Substitutions in a minibinder against a bacterial GIY-YIG domain-containing protein

The target is a bacterial GIY-YIG domain-containing protein, or possibly one domain of it: MEMTANNWEVYIIQTRSGKLYTGITKDIERRFKEHREQGKGARFFKISEPEKIVFREKQLNRSEATKREISIKKMNRQQKIELIEHQTHEN

The starting binder and first template: SNFSLEEFKDVIEDAAKNLEDDDGLSAYDLARGLQRASRRAGEDVSIDEAIKRVARYLKEYPSELESFLKSLGVDKEDIENILEYPKIYQ

Backbone model:
């Protein structure tokens, strides 16, 4: 019997203006909807004009998701674009 | 520089102000904010050291920092992820 299912993911959302936002969540569909509706983001942390999820990656647990989020946030914009494009080409 | 709790709250606000390129507030963003504050105080702190210092503040003052993050309007999920940081990143 499985003790728990783990739904942790790291994601990147692209805005209409082209900005890239990195986060982690247990439910990406809920989180994306929250960003679009702006009712769940803080007034300092709202994603302006969220358009689509351009990167998502499952993680074993919150710890691994956090490590991956930090790794991605250390990337410059071009490195993030390459990461996104690599995932797109594999699909 | 060793910041007081009140000075670290200023670091949190500065980190929130500088989130133009990242989704939500994370412990990494706090570490970058701590780097900026330390540089203004005359100390160059590596990102790895800044991460360790942020973890120490979060471990020492979890209730007060939770309350402060809530007062800033930080999303509940982001607050949870920030407060778990000391347990996870070690």
């Amino acid at each position: 019997m499985e003790m728990t299912a783990n739904n942790w993911e790291v994601y990147i959302i692209q805005t209409r203006s082209g900005k890239l936002y990195t986060g982690i969540t247990k439910d990406i569909e809920r989180r994306f909807k929250e960003h679009r509706e702006q009712g769940k983001g803080a007034r300092f942390f709202k994603i302006s004009e969220p358009e689509k999820i351009v990167f998502r990656e499952k993680q074993l647990n919150r710890s691994e998701a956090t490590k991956r989020e930090i790794s991605i946030k250390k990337m410059n914009r071009q490195q993030k674009i390459e990461l996104i494009e690599h995932q797109t080409h594999e699909n | 520089s060793n910041f007081s709790l009140e000075e670290f709250k200023d670091v949190i606000e500065d980190a929130a102000k500088n989130l133009e390129d990242d989704d939500g507030l994370s412990a990494y963003d706090l570490a970058r904010g701590l780097q900026r504050a330390s540089r203004r105080a005359g100390e160059d702190v590596s990102i790895d050291e800044a991460i360790k210092r942020v973890a120490r503040y979060l471990k020492e003052y979890p209730s007060e920092l939770e309350s402060f993050l809530k007062s800033l309007g930080v999303d509940k999920e982001d607050i949870e992820n920030i407060l778990e940081y000391p347990k996870i990143y070690q």

All structures and binding effects described here come from computed predictions rather than measurements.

1. Binder Asn81 rests against target Ile24 and hydrogen-bonds to target Arg62, while binder Ile88 lies against target Arg62 and Ser63. Do the substitutions Asn81 to Glu and Ile88 to Leu bring about stronger predicted binding than the template's? Result: No, predicted binding weakens greatly, and the template stays. The variant cannot be placed reliably on the target, so its contacts are unknown. Glutamate lacks asparagine's hydrogen-bond donor and leucine branches differently from isoleucine, so either could be responsible.

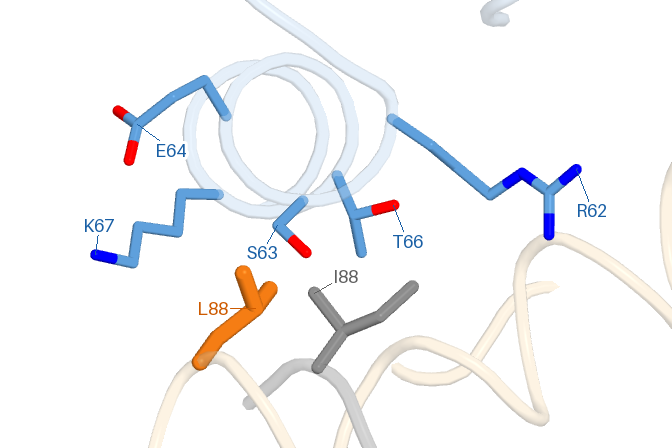
Binder Ile88 to Leu near target Arg62, Ser63 and Thr66, with the old side chain gray, the new one orange and target residues blue. Each close-up shows one of several predicted models, with close polar atoms joined by dashes; the text goes by what most predictions agree on, which may be fewer bonds.

2. Binder Ser26, in a loop, hydrogen-bonds to target Lys73, and binder Tyr28, in helix 2, covers target Ile70, Lys73 and Lys74. Would Ser26 to Glu with Tyr28 to Lys tighten or loosen the modelled grip? Result: Loosen it, by a large margin, so neither is kept. No dependable bound structure emerges. Replacing an aromatic ring with a positive charge beside target lysines plausibly costs packing and adds repulsion, though losing the serine may also matter.

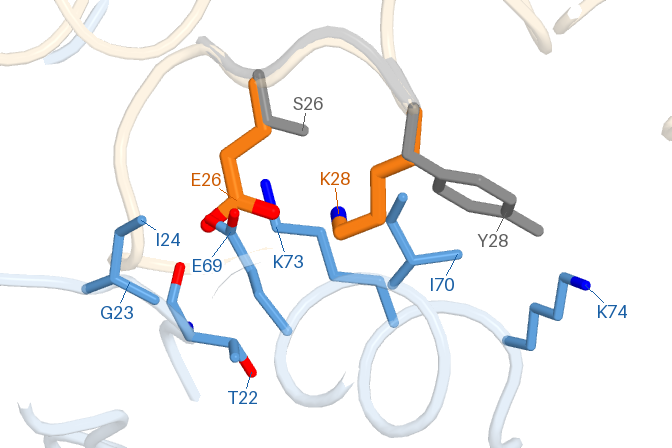
Binder Ser26 to Glu and Tyr28 to Lys, laid onto the template's pose near target Ile70, Lys73 and Lys74.

3. Binder Leu25 is a loop residue with no lasting target contact. In which direction does Leu25 to Ile push predicted binding? Result: Nowhere; it stays about level, and the template is unchanged. Isoleucine also finds no steady partner, probably explaining the tolerance. Binder Ala16 leaves target Phe44 and binder Ile88 leaves target Arg62, without evident cost.

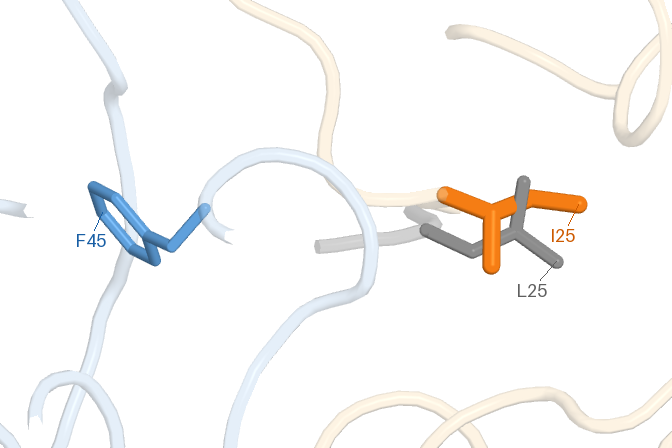
Binder Leu25 to Ile, shown with target Phe45.

4. In binder helix 5, Glu84 leans on target Arg62, and Ile88 on target Arg62 and Ser63. Is the variant with Glu84 to Phe and Ile88 to Val predicted to outperform the template? Result: Yes, it is predicted to bind better and becomes the template. Phe84 lies across target Arg62 and Ser63, while Val88 meets target Ser63, Thr66 and Lys67. An aromatic face can pack well against arginine, and the smaller valine may fit neatly alongside, but their contributions are not separated here.

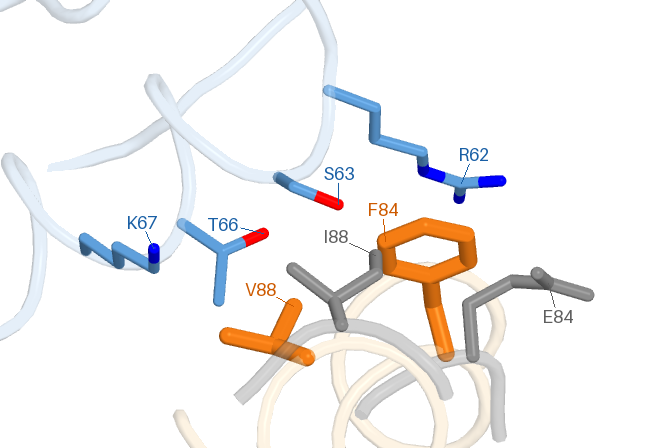
Binder Glu84 to Phe and Ile88 to Val beside target Arg62, Ser63, Thr66 and Lys67.

5. Binder loop residue Asp22 only grazes target Leu20, Tyr21, Thr22, Lys73 and Lys80. Say Asp22 to Gly enters the binder: gain, loss or no real change in computed binding? Result: No real change, so Asp22 stays. Glycine just brushes target Tyr21. Removing the side chain has so little effect that the aspartate's glancing contacts probably contribute little.

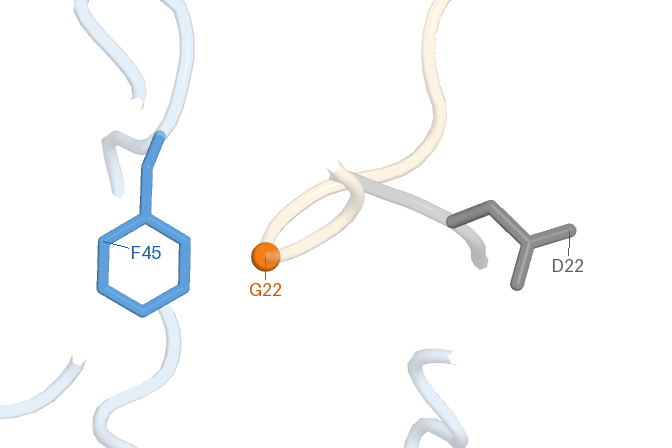
Binder Asp22 to Gly, with the template laid onto the new pose and target Phe45 drawn.

6. Binder Asp75, in the loop before helix 5, forms a salt bridge with target Arg31 and sits against target Gly41, hydrogen-bonding to its backbone. Does Asp75 to Leu bring about stronger predicted binding? Result: No; it roughly matches the template, which stays. Leucine merely skims target Arg31, His35, Gln38 and Arg43, and binder Glu77 stops packing against target Arg31. The contacts do not explain why these losses cost so little.

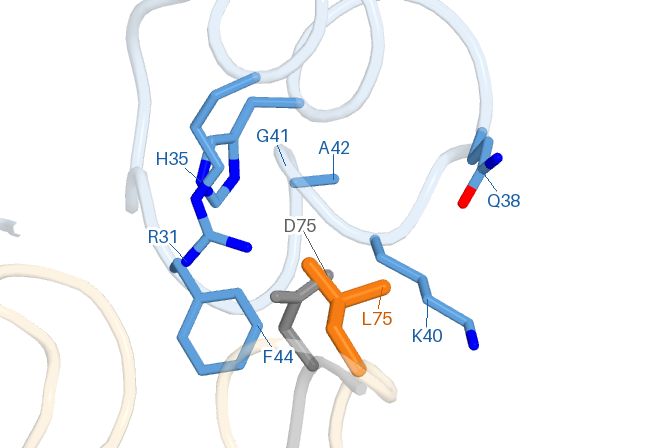
Binder Asp75 to Leu among target Arg31, His35, Gln38 and Gly41.

7. Binder Leu19, in a loop, touches target Phe45, and binder Phe84 covers target Arg62 and Ser63. Would Leu19 to His with Phe84 to Asp tighten or loosen the modelled grip? Result: Loosen it, and both are dropped. His19 has no stable partner. Asp84 touches target Arg62 and forms a salt bridge with it, but misses target Ser63. The new charge pair apparently cannot repay the packing lost at one or both sites.

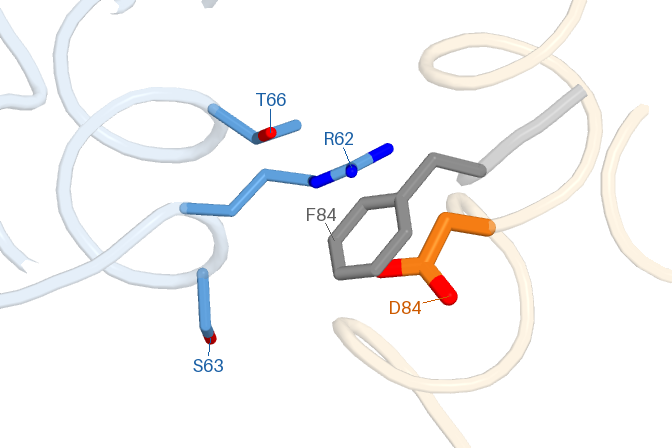
Binder Phe84 to Asp beside target Arg62, Ser63 and Thr66.

8. Binder Glu60, in helix 3, makes no persistent target contact, whereas binder Phe84 rests on target Arg62 and Ser63. In which direction do Glu60 to Lys and Phe84 to Glu push predicted binding? Result: Downward, so the template stands. Lys60 also lacks a partner, and Glu84 reaches only target Arg62. Binder Glu80 loses its backbone hydrogen bond to that arginine, while binder Val88 trades target Lys67 for new contacts with target Arg62 and Ser63. Since position 60 is outside the interface, the missing ring is the likelier cause.

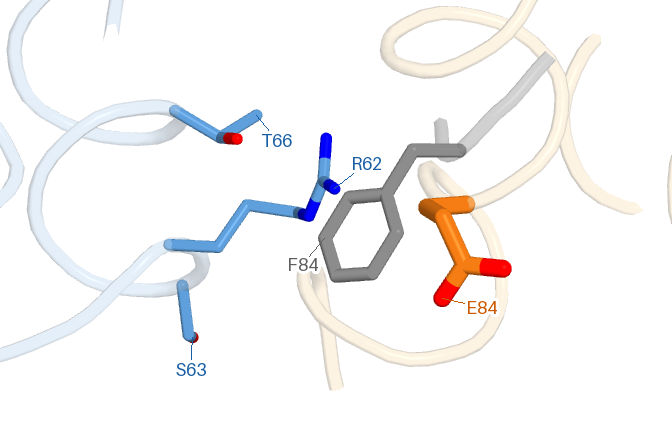
Binder Phe84 to Glu beside target Arg62, Ser63 and Thr66.

9. Binder Asp75 engages target Arg31 and Gly41, and binder Phe84 meets target Arg62 and Ser63. Is the variant with Asp75 to Ser and Phe84 to Glu expected to outperform the template? Result: No; it is predicted to bind far worse and is set aside. Ser75 offers only a hydrogen bond to target Arg31, and Glu84 touches only target Arg62. Binder Glu80 again loses its backbone bond, although binder Glu77 gains packing against target Thr25. Losing the salt bridge may compound losing the ring, but variant 6 suggests that Asp75 is dispensable when the other residues are retained.

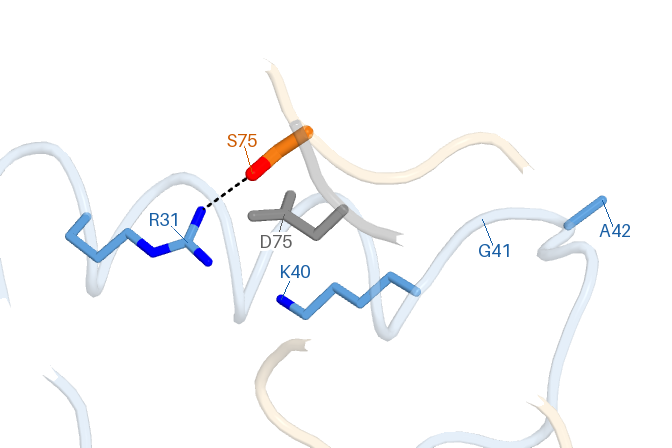
Binder Asp75 to Ser near target Arg31, Lys40, Gly41 and Ala42.

10. Binder loop residue Val74 lightly brushes target Phe44, while binder Phe84 lies on target Arg62 and Ser63. Say the binder takes Val74 to Leu and Phe84 to Glu: gain, loss or no real change in computed binding? Result: Loss, and neither is kept. Leu74 holds no steady contact, and Glu84 again misses target Ser63. Binder Glu80 swaps its backbone bond to target Arg62 for a salt bridge, and binder Asp75 stops packing against target Gly41. Removal of Phe84 is common to variants 7 through 10, making it the probable cause.

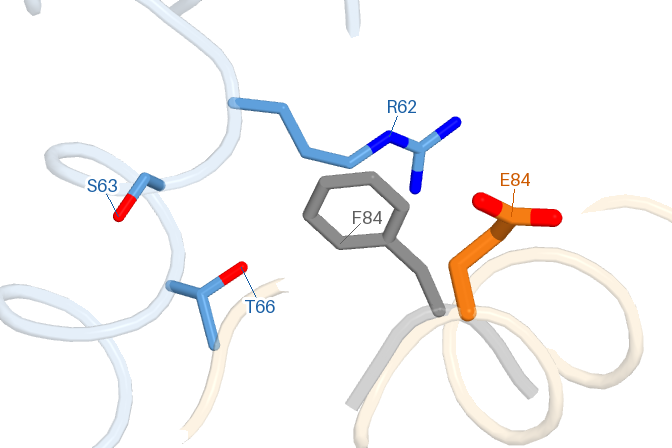
Binder Phe84 to Glu, shown with target Arg62, Ser63 and Thr66.

11. Binder Asn81, in helix 5, nestles against target Ile24 and hydrogen-bonds to its backbone and to target Arg62. Does Asn81 to Glu alone bring about stronger predicted binding? Result: No, predicted binding weakens, and Asn81 stays. Glu81 still touches target Ile24 but loses the hydrogen bonds and sits near the negative charge of target Glu69. Binder Asp29 also loses its salt bridge to target Lys73. A neutral amide seems to suit this site by bonding without repulsion, which may partly explain variant 1.

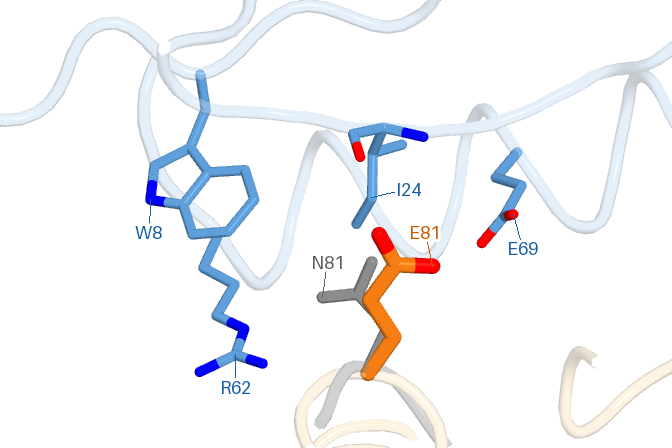
Binder Asn81 to Glu among target Trp8, Ile24, Arg62 and Glu69.

12. Binder Tyr85, in helix 5, presses against target Thr66 and Ile70. Would Tyr85 to Leu tighten or loosen the modelled grip? Result: Tighten it, and Leu85 joins the template. Leucine only grazes those residues. Elsewhere, binder Asp21 reaches target Lys19 and binder Ile51 reaches target Ile70, while binder Asp75 loses packing with target Gly41 and binder Glu77 loses a salt bridge to target Arg31. The local contacts do not explain the gain; perhaps a smaller side chain lets other surfaces settle closer.

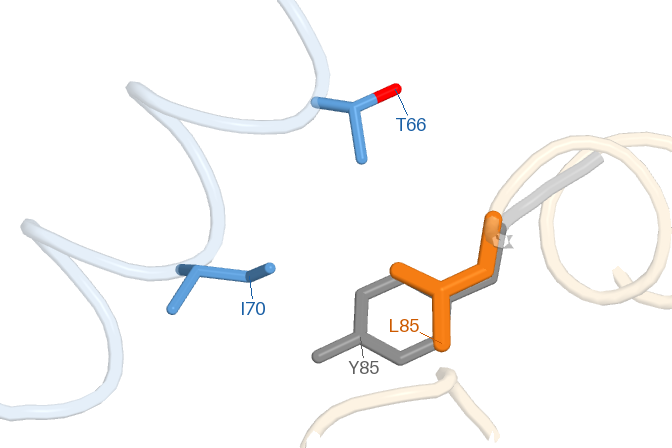
Binder Tyr85 to Leu beside target Thr66 and Ile70.

13. Binder Ser71, in helix 4, has no regular partner on the target. In which direction does Ser71 to Ala push predicted binding? Result: Nowhere to speak of, and the template keeps serine. Alanine also stays clear of the target, so the hydroxyl probably matters little. The contact between binder Asp21 and target Lys19 disappears without apparent penalty.

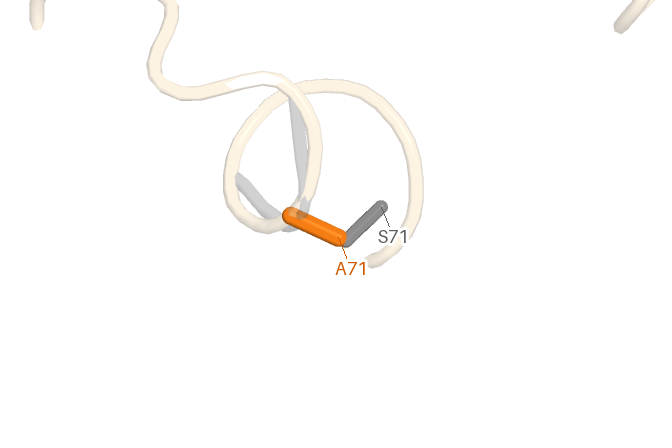
Binder Ser71 to Ala, with no target residue close enough to draw.

14. In the current template, binder Asp22 just skims target Lys46, and its loop neighbor Asp23 grazes target Leu20, Tyr21 and Ile47. Is the variant with Asp22 to Thr and Asp23 to Glu predicted to outperform the template? Result: Yes, it is predicted to bind better, and both are carried forward. Thr22 only brushes target Phe44. Glu23 lies against target Leu20 and Lys80, forms a salt bridge with that lysine, and hydrogen-bonds to target Thr22, with a backbone hydrogen bond to target Lys73. The binder shifts, bringing its Leu19, Glu20 and Asp75 against target Arg43, Ile47 and Gly41, respectively, and giving up packing with target Phe45 and Lys19. Glutamate's longer reach is a plausible explanation, although neither substitution is tested alone.

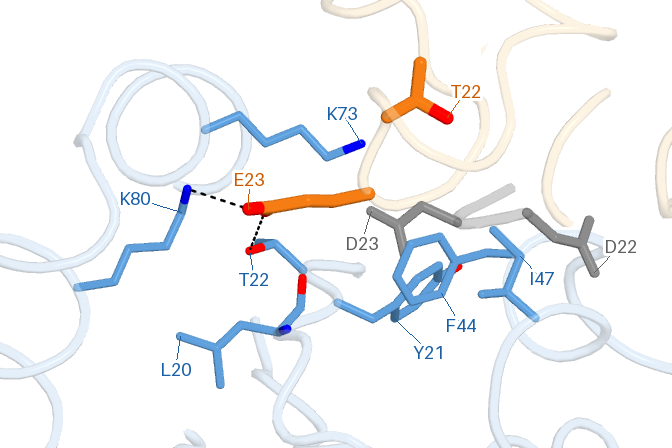
Binder Asp22 to Thr and Asp23 to Glu near target Leu20, Thr22, Phe44, Lys73 and Lys80.

15. Binder Tyr28 spans target Ile70, Lys73 and Lys74. Say Tyr28 to Gln enters the binder: gain, loss or no real change in computed binding? Result: Loss, so tyrosine remains. Gln28 touches only target Lys73, and binder Glu23 slips off target Leu20. The broad ring probably covers the isoleucine and the lysines' hydrocarbon stems better than a flexible polar chain can, consistent with variant 2.

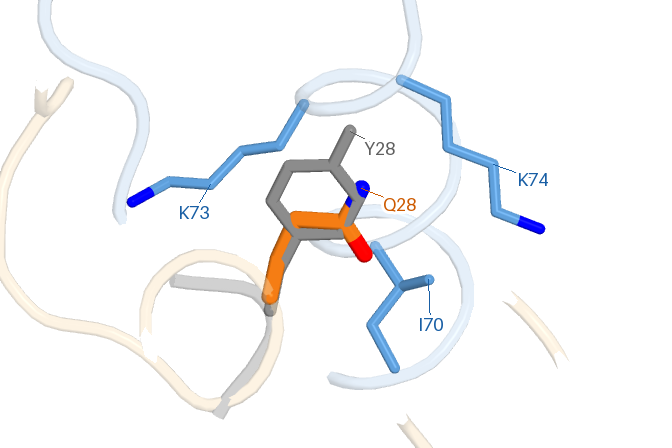
Binder Tyr28 to Gln beside target Ile70, Lys73 and Lys74.

16. Binder Glu80, in helix 5, makes a backbone hydrogen bond to target Arg62. Does Glu80 to Gln bring about stronger predicted binding? Result: No; it is about level with the template, which stays. Gln80 keeps the same bond, and since that bond uses the backbone, the side chain's charge probably matters little.

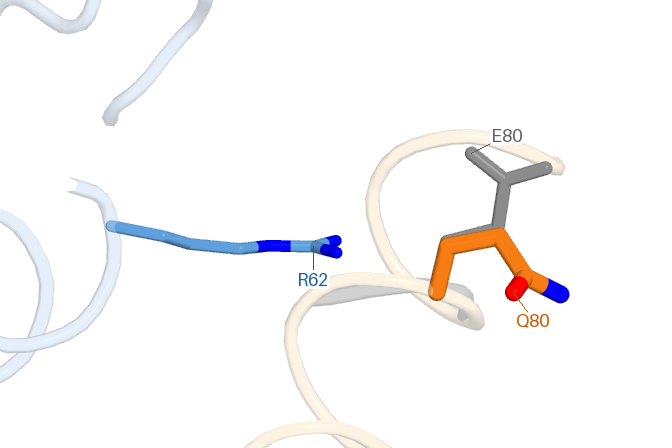
Binder Glu80 to Gln beside target Arg62.

The best design overall is variant 14, which carries Asp22 to Thr, Asp23 to Glu, Glu84 to Phe, Tyr85 to Leu and Ile88 to Val. It has a confidently modelled interface and is predicted to bind far better than the starting binder.

Its sequence: SNFSLEEFKDVIEDAAKNLEDTEGLSAYDLARGLQRASRRAGEDVSIDEAIKRVARYLKEYPSELESFLKSLGVDKEDIENILFLPKVYQ

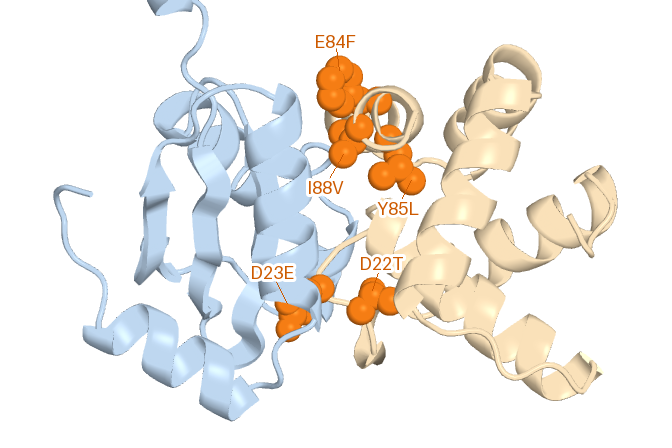
The final complex, with the target pale blue, the binder pale orange and side chains that differ from the start as orange spheres.

The predictions favor a binder that covers the target helix from Arg62 to Lys74 with aromatic and compact nonpolar side chains. On the binder, that means Phe84 over target Arg62 and Ser63, Val88 alongside, leucine rather than tyrosine at 85, and Tyr28 across target Ile70, Lys73 and Lys74. They also favor well-fitted polar groups: a neutral amide at binder position 81 between target Ile24 and Arg62, and binder Glu23, tested only with Thr22, reaching target Thr22 and Lys80. Binder Asp29, Asp48, Glu77 and Asp78 pair with target Lys73, Lys74, Arg30 and Arg31, respectively, though no variant tests them. The single substitutions at binder positions 22, 25, 71, 75 and 80 make little predicted difference. The predictions disfavor an acid at binder position 81, near target Glu69, and charged or polar replacements for the rings at binder positions 28 and 84, even where a salt bridge is on offer.